The target is a DUF4833 domain-containing protein from Flavobacterium.

Target sequence: MAQKDCNAYRNGKFKLVDAASKTTYLIERKGKLQTESIVGTSDKLDFIVNWIDDCTYSLTPTPKTQEFLKSDLVVYTKIIGINAKELVLVTYIKDVPNSEIEMKVQIID

Starting nanobody, numbered sequentially along its chain: QVQLQESGGGLVQAGGSLRLSCAASGNIRLLWRMGWYRQAPGKEREFVAAIDMRGNTEYADSVKGRFTISRDNAKNTVYLQMNSLKPEDTAVYYCASGSDAYWGQGTQVTVSS

Folding the sequences together gives this model.
């Protein structure tokens, strides 16, 4: 892994391919807003971004997203790896042991 | 799709017990709340139980006190312990996730008198 510079990715566009669901998400993080769009649908999920430290942020669903997900669950994300094409992320729920799920997102802008 | 693989179904006598399992993989948002539905022949699919990663549970009235849903977050696996089974519990049981948008193939539970 190259030396982490998480600040470079506080904003950007990313692609997440969830092989298990065969679902592709387009992710845009800009300021305090992360928008996730599902390729092939009109679905759009908005989250409020709060950076906890240089490499860790939380995603709080907006009221519309809470209604869609039937949940107000806040998901924490930590950037644990950066390379030329990808971020390696761990998602987890605060104070819930063993909730960690690792994923990779492709950097597209 | 989320990968959802049910197991543990079978034939059991009334009053007996079965434990269903659902192994899952996928995005945390799809795995945070998982549950079970069932469908008997000629009936609509009905909610049975659900659990989130914090351990909060919900049960249909018809199964309260007899069924217990649990999960192992590290294995991404949800369990349905079914006790005091009755013939009316006979159904195909489906694991579900993602606000019930994703379903497994189902596992048959048959309760004989």

All structures and binding effects here are computed predictions, not measurements, and they may be mistaken.

Q: The binder's Arg29, in CDR1, forms a salt bridge with the target's Glu36 and rests against Phe47. What does R29V do?

A: The mutant is predicted to bind much more weakly, with no reliable pose. Valine is probably too short to reach these strand residues. The starting design remains the incumbent.

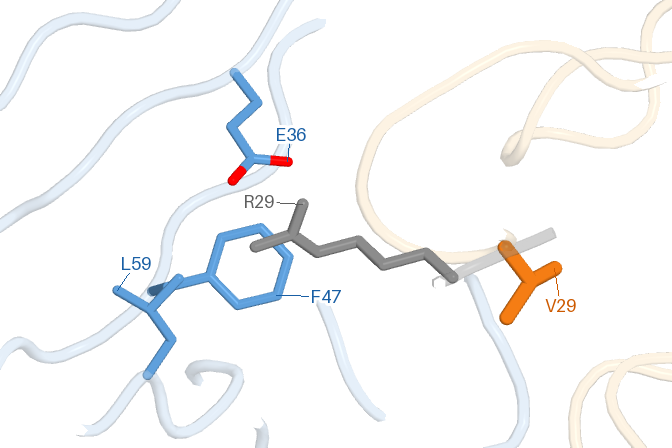
R29V near the target's Glu36 and Phe47, with the old side chain gray, the new one orange and target residues blue. Only one of the repeated predictions is pictured each time, with dashes for its possible hydrogen bonds; the text goes by what most predictions agree on, which may be fewer bonds.

Q: The binder's Met53, in CDR2, touches the target's Ile93, while its Tyr102, in CDR3, has no steady contact. What about changing both along with Arg29, in R29T/M53L/Y102L?

A: Predicted binding is far weaker, and no clear pose emerges. Threonine may share valine's lack of reach, but the mutations cannot be separated.

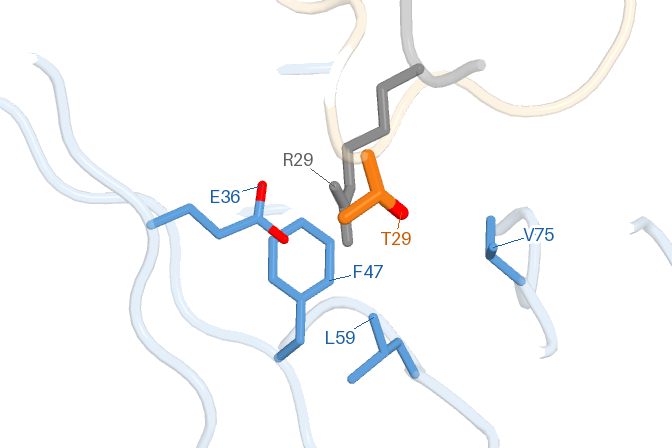
R29T near the target's Glu36, Phe47 and Val75.

Q: How does M53Y fare, putting a ring against the target's Ile93?

A: It is predicted to bind much more weakly and fails to dock convincingly. A rigid ring may not fit where flexible methionine does.

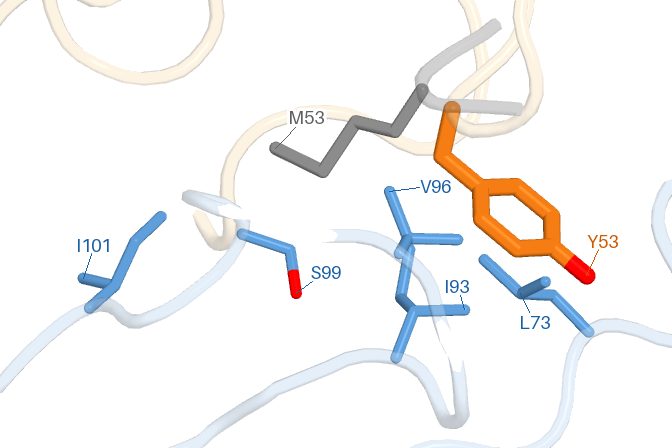
M53Y, overlaid on the earlier pose, near the target's Leu73, Ile93 and Val96.

Q: R29Y trades the salt bridge to the target's Glu36 for an aromatic ring. What follows?

A: This mutant is predicted to bind more tightly and becomes the incumbent. Tyr29 packs against the target's Phe47, Leu69 and Val75, and the binder's Leu31 now meets the target's Ile101. Covering this hydrophobic patch is apparently worth more than the charge pair.

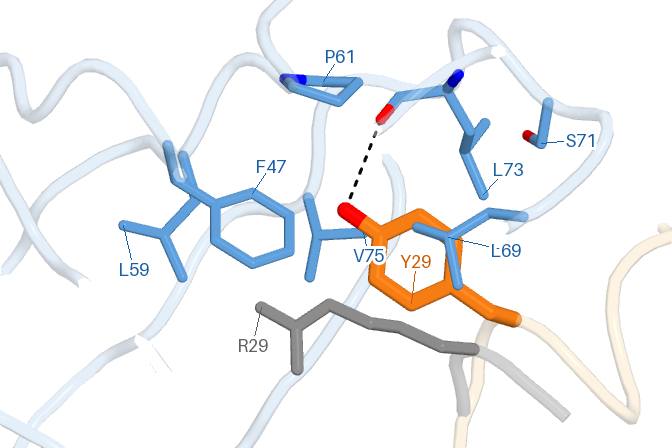
R29Y among the target's Phe47, Leu69 and Val75.

Q: Y29M/L31V/D100H alters both of those binder side chains, plus Asp100 in CDR3, which has no steady contact. What is the effect?

A: The mutant is expected to bind far more weakly, without a dependable pose. Losing the ring and shortening residue 31 could each loosen the packing.

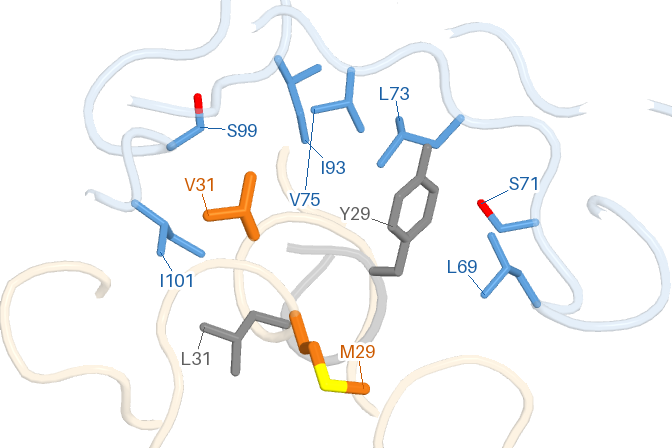
Y29M/L31V, overlaid on the earlier pose, near the target's Leu69, Val75 and Ile101.

Q: Y29M/L31T/R54I changes the same pair and CDR2's Arg54, which lies against the target's Val96. How does it compare with the incumbent?

A: Again, predicted binding is much weaker and no pose is trustworthy. Both mutants replace Tyr29 and Leu31, which casts suspicion on those changes without isolating either.

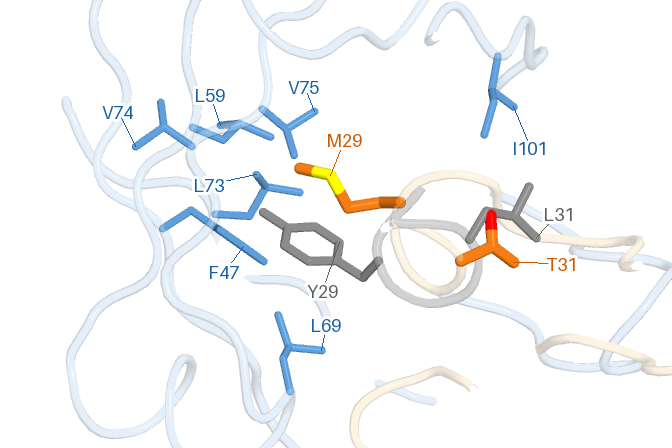
Y29M/L31T, overlaid on the earlier pose, near the target's Phe47, Leu69 and Ile101.

Q: CDR1's Gly26 only grazes the target's Ala20 and Ile101. What does G26F bring?

A: It is predicted to bind much more weakly, with no settled pose. The loop may need glycine's small size or backbone freedom.

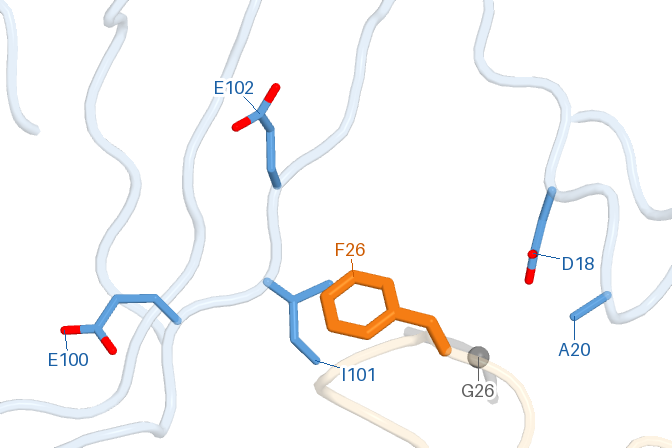
G26F, overlaid on the earlier pose, near the target's Asp18, Ala20 and Ile101.

Q: CDR1's Ile28 nestles among the target's Val75, Thr91, Tyr92, Ile93 and Ile101. What happens with I28F?

A: Far weaker binding is predicted, and the mutant finds no convincing placement. Phenylalanine is hydrophobic too, but probably too bulky for this pocket.

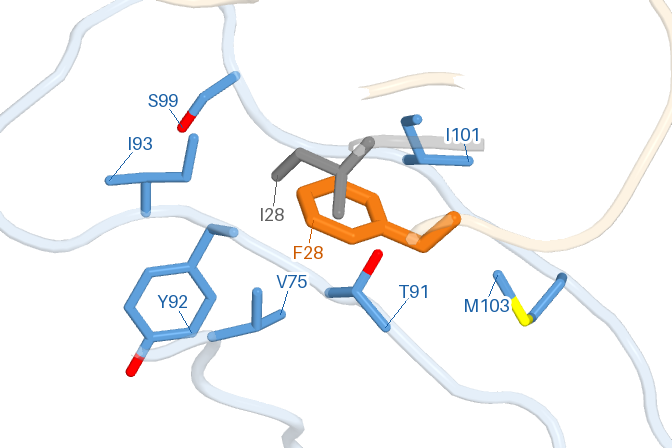
I28F among the target's Val75, Thr91, Tyr92, Ile93 and Ile101.

Q: CDR1's Asn27 brushes the target's Asp18 and Ile101. What comes of N27R?

A: The mutant is predicted to bind more tightly and takes over as incumbent. Arg27 forms a salt bridge with the target's Glu36 and lies along Tyr25 and Met103. The pose shifts, bringing the binder's Gln1 onto the target's Ile38 and parting the binder's Leu31 from the target's Ile101. Arginine's reach may explain the gain, though the shift could contribute.

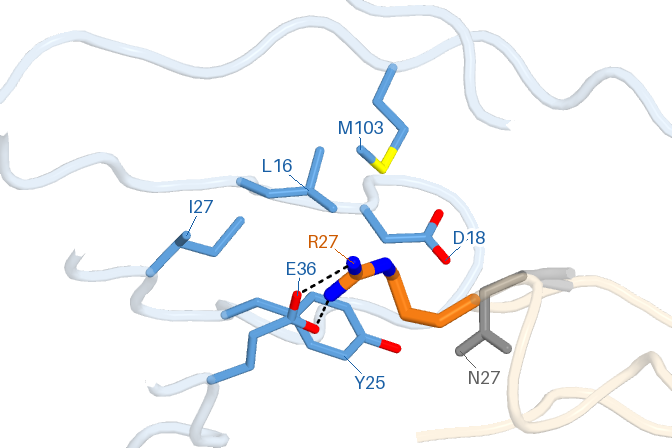
N27R near the target's Tyr25, Glu36 and Met103.

Q: R27Y/R54M/S99Q replaces that arginine, Arg54 on the target's Val96, and CDR3's Ser99, which hydrogen-bonds to the backbone of the target's Leu69 and touches Lys70. What results?

A: It is predicted to bind far more weakly and has no reliable pose. Contacts in all three binder loops are disturbed together, so the cause is unclear.

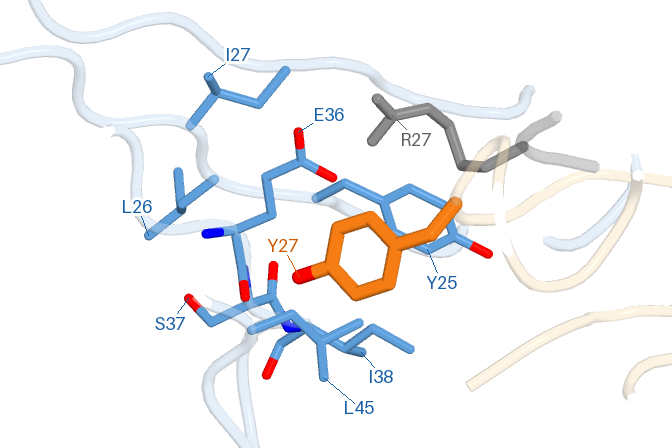
R27Y near the target's Tyr25, Glu36 and Ile38.

Q: CDR1's Trp32 leans on the target's Leu73 and Ile93, while the binder's Arg33 and Tyr102 have no steady partners. What does W32L/R33Y/Y102W do?

A: Predicted binding is tighter, making this the incumbent. Leu32 touches the target's Ser71 and Ile93, Tyr33 its Lys70, and Trp102 its Phe68 and Leu69. The binder's Ala101 also meets the target's Phe68, and the binder's Ser99 moves its hydrogen bond to the Phe68 backbone. Together, the mutations seem to seat CDR3 against the target's helix.

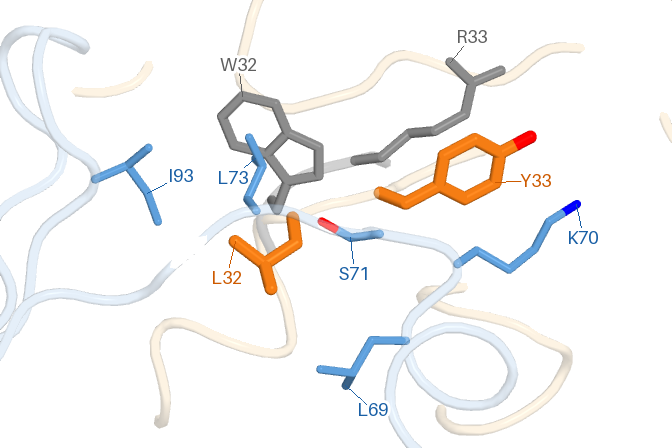
W32L/R33Y near the target's Lys70, Ser71 and Ile93.

Q: With the binder's Leu32 on the target's Ser71 and Ile93, what does the reversion L32W do?

A: This mutant is predicted to bind much more weakly. Trp32 regains the target's Leu73, but the binder loses Tyr33's contact with Lys70 and Ser99's backbone bond to Phe68. Leucine therefore matters in this background, probably by letting its neighbors approach the target.

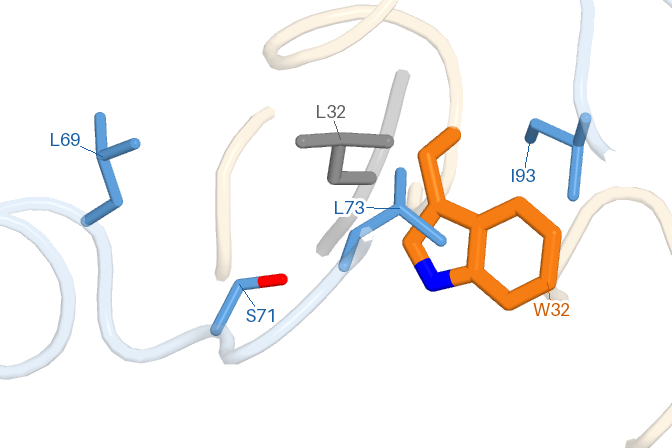
L32W near the target's Leu73 and Ile93.

Q: The binder's Gly26 now skims the target's Asp18 and Ile101. How does G26Y fare?

A: Weaker binding is predicted. Tyr26 reaches the target's Ile101 and Met103, but the binder's Arg27 loses Met103. The ring seems to compete with its neighbor, and may also constrain the loop.

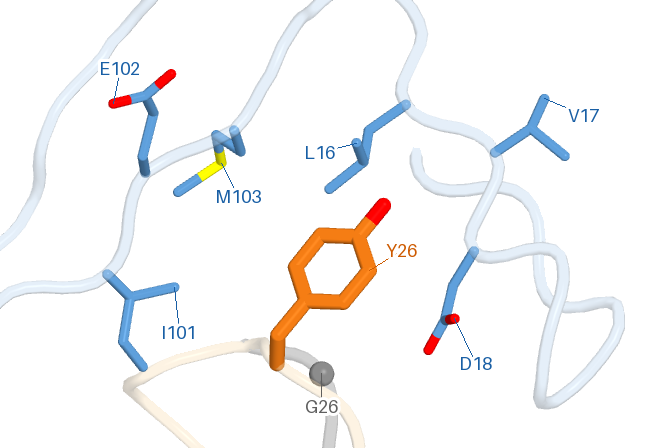
G26Y near the target's Asp18, Ile101 and Met103.

Q: The binder's Tyr29 now hydrogen-bonds to the target's Glu36 and packs against Leu45, Phe47 and Leu69. Y29I/L32K/G98R replaces it, Leu32, and CDR3's Gly98, which lightly touches the target's Phe68, Leu69 and Lys70. What is the outcome?

A: The mutant is predicted to bind far more weakly, with no credible pose. Removing the ring or placing positive charges near hydrophobic residues and the target's Lys70 could be responsible.

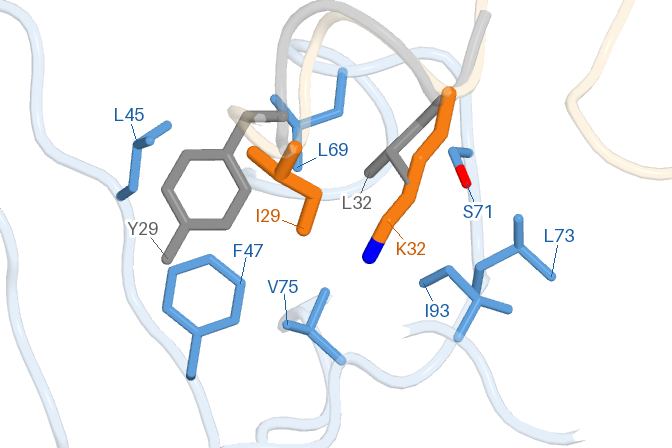
Y29I/L32K, overlaid on the earlier pose, near the target's Phe47, Leu69 and Ile93.

Q: I28L swaps the binder residue between the target's Val75, Thr91, Tyr92, Ile93 and Ile101 for its isomer. What happens?

A: It is predicted to bind more weakly. Leu28 keeps these contacts except Val75, and the binder's Trp102 loses the target's Leu69. The pocket appears sensitive to branching as well as size.

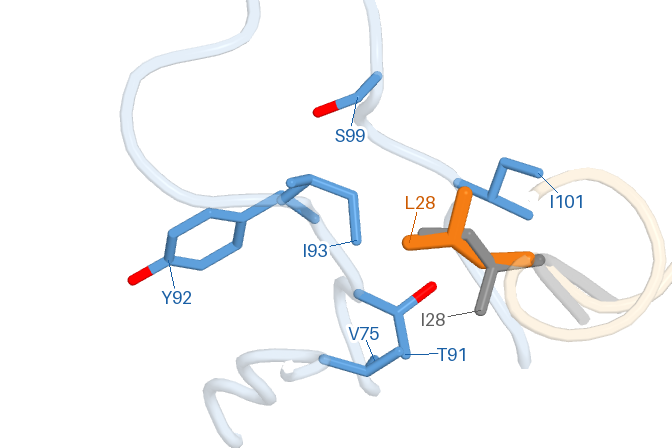
I28L among the target's Val75, Thr91, Ile93 and Ile101.

Q: The binder's Arg27 pairs with the target's Glu36 and touches Leu16, Tyr25 and Met103. The binder's Tyr33 and Ser99 both touch the target's Lys70, with Ser99 also bonding to the Phe68 backbone. What does R27N/Y33H/S99D do?

A: Tighter binding is predicted, and the mutant becomes the incumbent. The binder's Asn27 and Trp102 hydrogen-bond to the target's Tyr25, and its framework Gln3 gains the target's Asp18 and Thr23. His33 keeps the Lys70 contact, while Asp99 keeps serine's contacts and adds packing on Phe68. Negative charge near Lys70 may help, but no mutation can be credited alone. The salt bridge is evidently dispensable here.

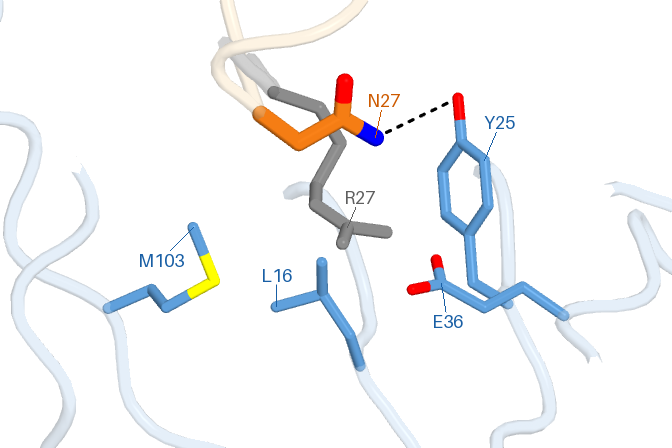
R27N near the target's Leu16, Tyr25, Glu36 and Met103.

Q: The binder's Leu31 is back against the target's Ile101. What does L31D do?

A: The mutant is predicted to bind much more weakly. Asp31 hardly reaches Ile101, and the binder's Gln3 loses the target's Asp18, Thr23 and Tyr25, although the binder's Asn27 picks up Asp18. A short, charged side chain likely suits this hydrophobic spot poorly.

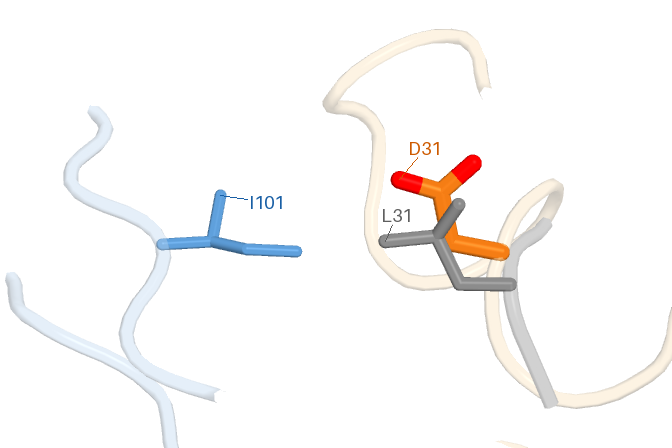
L31D beside the target's Ile101.

Q: I28M/G98R/D99S changes the binder's pocket-filling Ile28, its Gly98 beside the target's helix, and its Asp99 on the target's Phe68 and Lys70. What follows?

A: Predicted binding is far weaker. Met28 keeps isoleucine's partners and Arg98 packs against the target's Phe68 and Leu69, but the pose shifts, the binder's Ser99 has no steady contact, and its Gln3 comes away. Arginine may crowd CDR3 out of position, though no mutation is isolated.

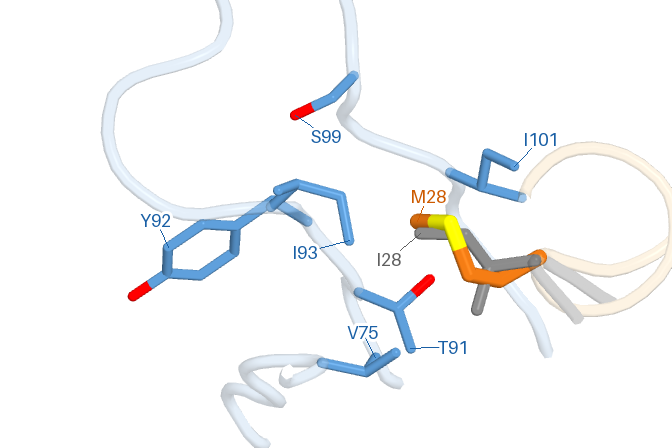
I28M among the target's Val75, Thr91, Tyr92, Ile93 and Ile101.

The best design overall is the incumbent left by R27N/Y33H/S99D. It differs from the start by R29Y/W32L/R33H/S99D/Y102W and is predicted to bind much more tightly, with a confidently modelled interface.

Final sequence: QVQLQESGGGLVQAGGSLRLSCAASGNIYLLLHMGWYRQAPGKEREFVAAIDMRGNTEYADSVKGRFTISRDNAKNTVYLQMNSLKPEDTAVYYCASGDDAWWGQGTQVTVSS

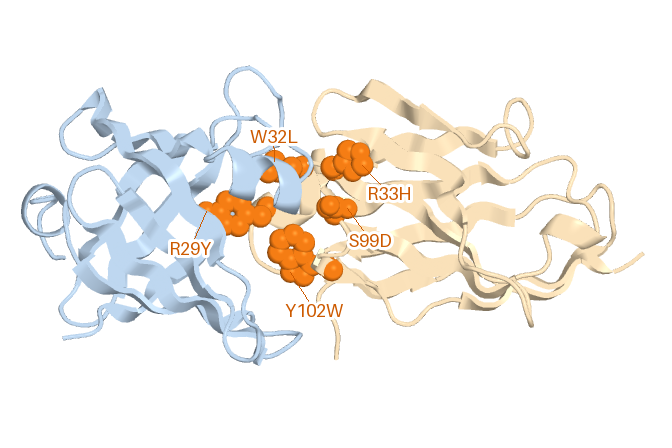
The whole final complex, with the target pale blue, the binder pale orange and side chains that differ from the start as orange spheres.

Against this target, the predictions favor a well-fitted hydrophobic CDR1. Binder position 28 prefers isoleucine in the target's pocket of Val75, Thr91, Tyr92, Ile93 and Ile101. Position 29 prefers tyrosine, whose ring covers the target's Leu45, Phe47, Leu69 and Val75 while it hydrogen-bonds to Glu36. Leucines suit 31 and 32, against the target's Ile101 and Ile93 respectively, as does methionine at 53.

Around that core, the best design sets the binder's His33 and Asp99 against the target's Lys70, and its Trp102 against Phe68 and Leu69, although these arrived only in combinations. The binder's Gln3, Asn27 and Trp102 hydrogen-bond to the target's Tyr25, and no salt bridge to Glu36 seems necessary.

The predictions disfavor aromatic rings at binder positions 26, 28 and 53, leucine at 28, short side chains at 29, aspartate at 31, and tryptophan at 32 once its neighbors engage the target. Arginine at 98 is suspect too, though never tried alone.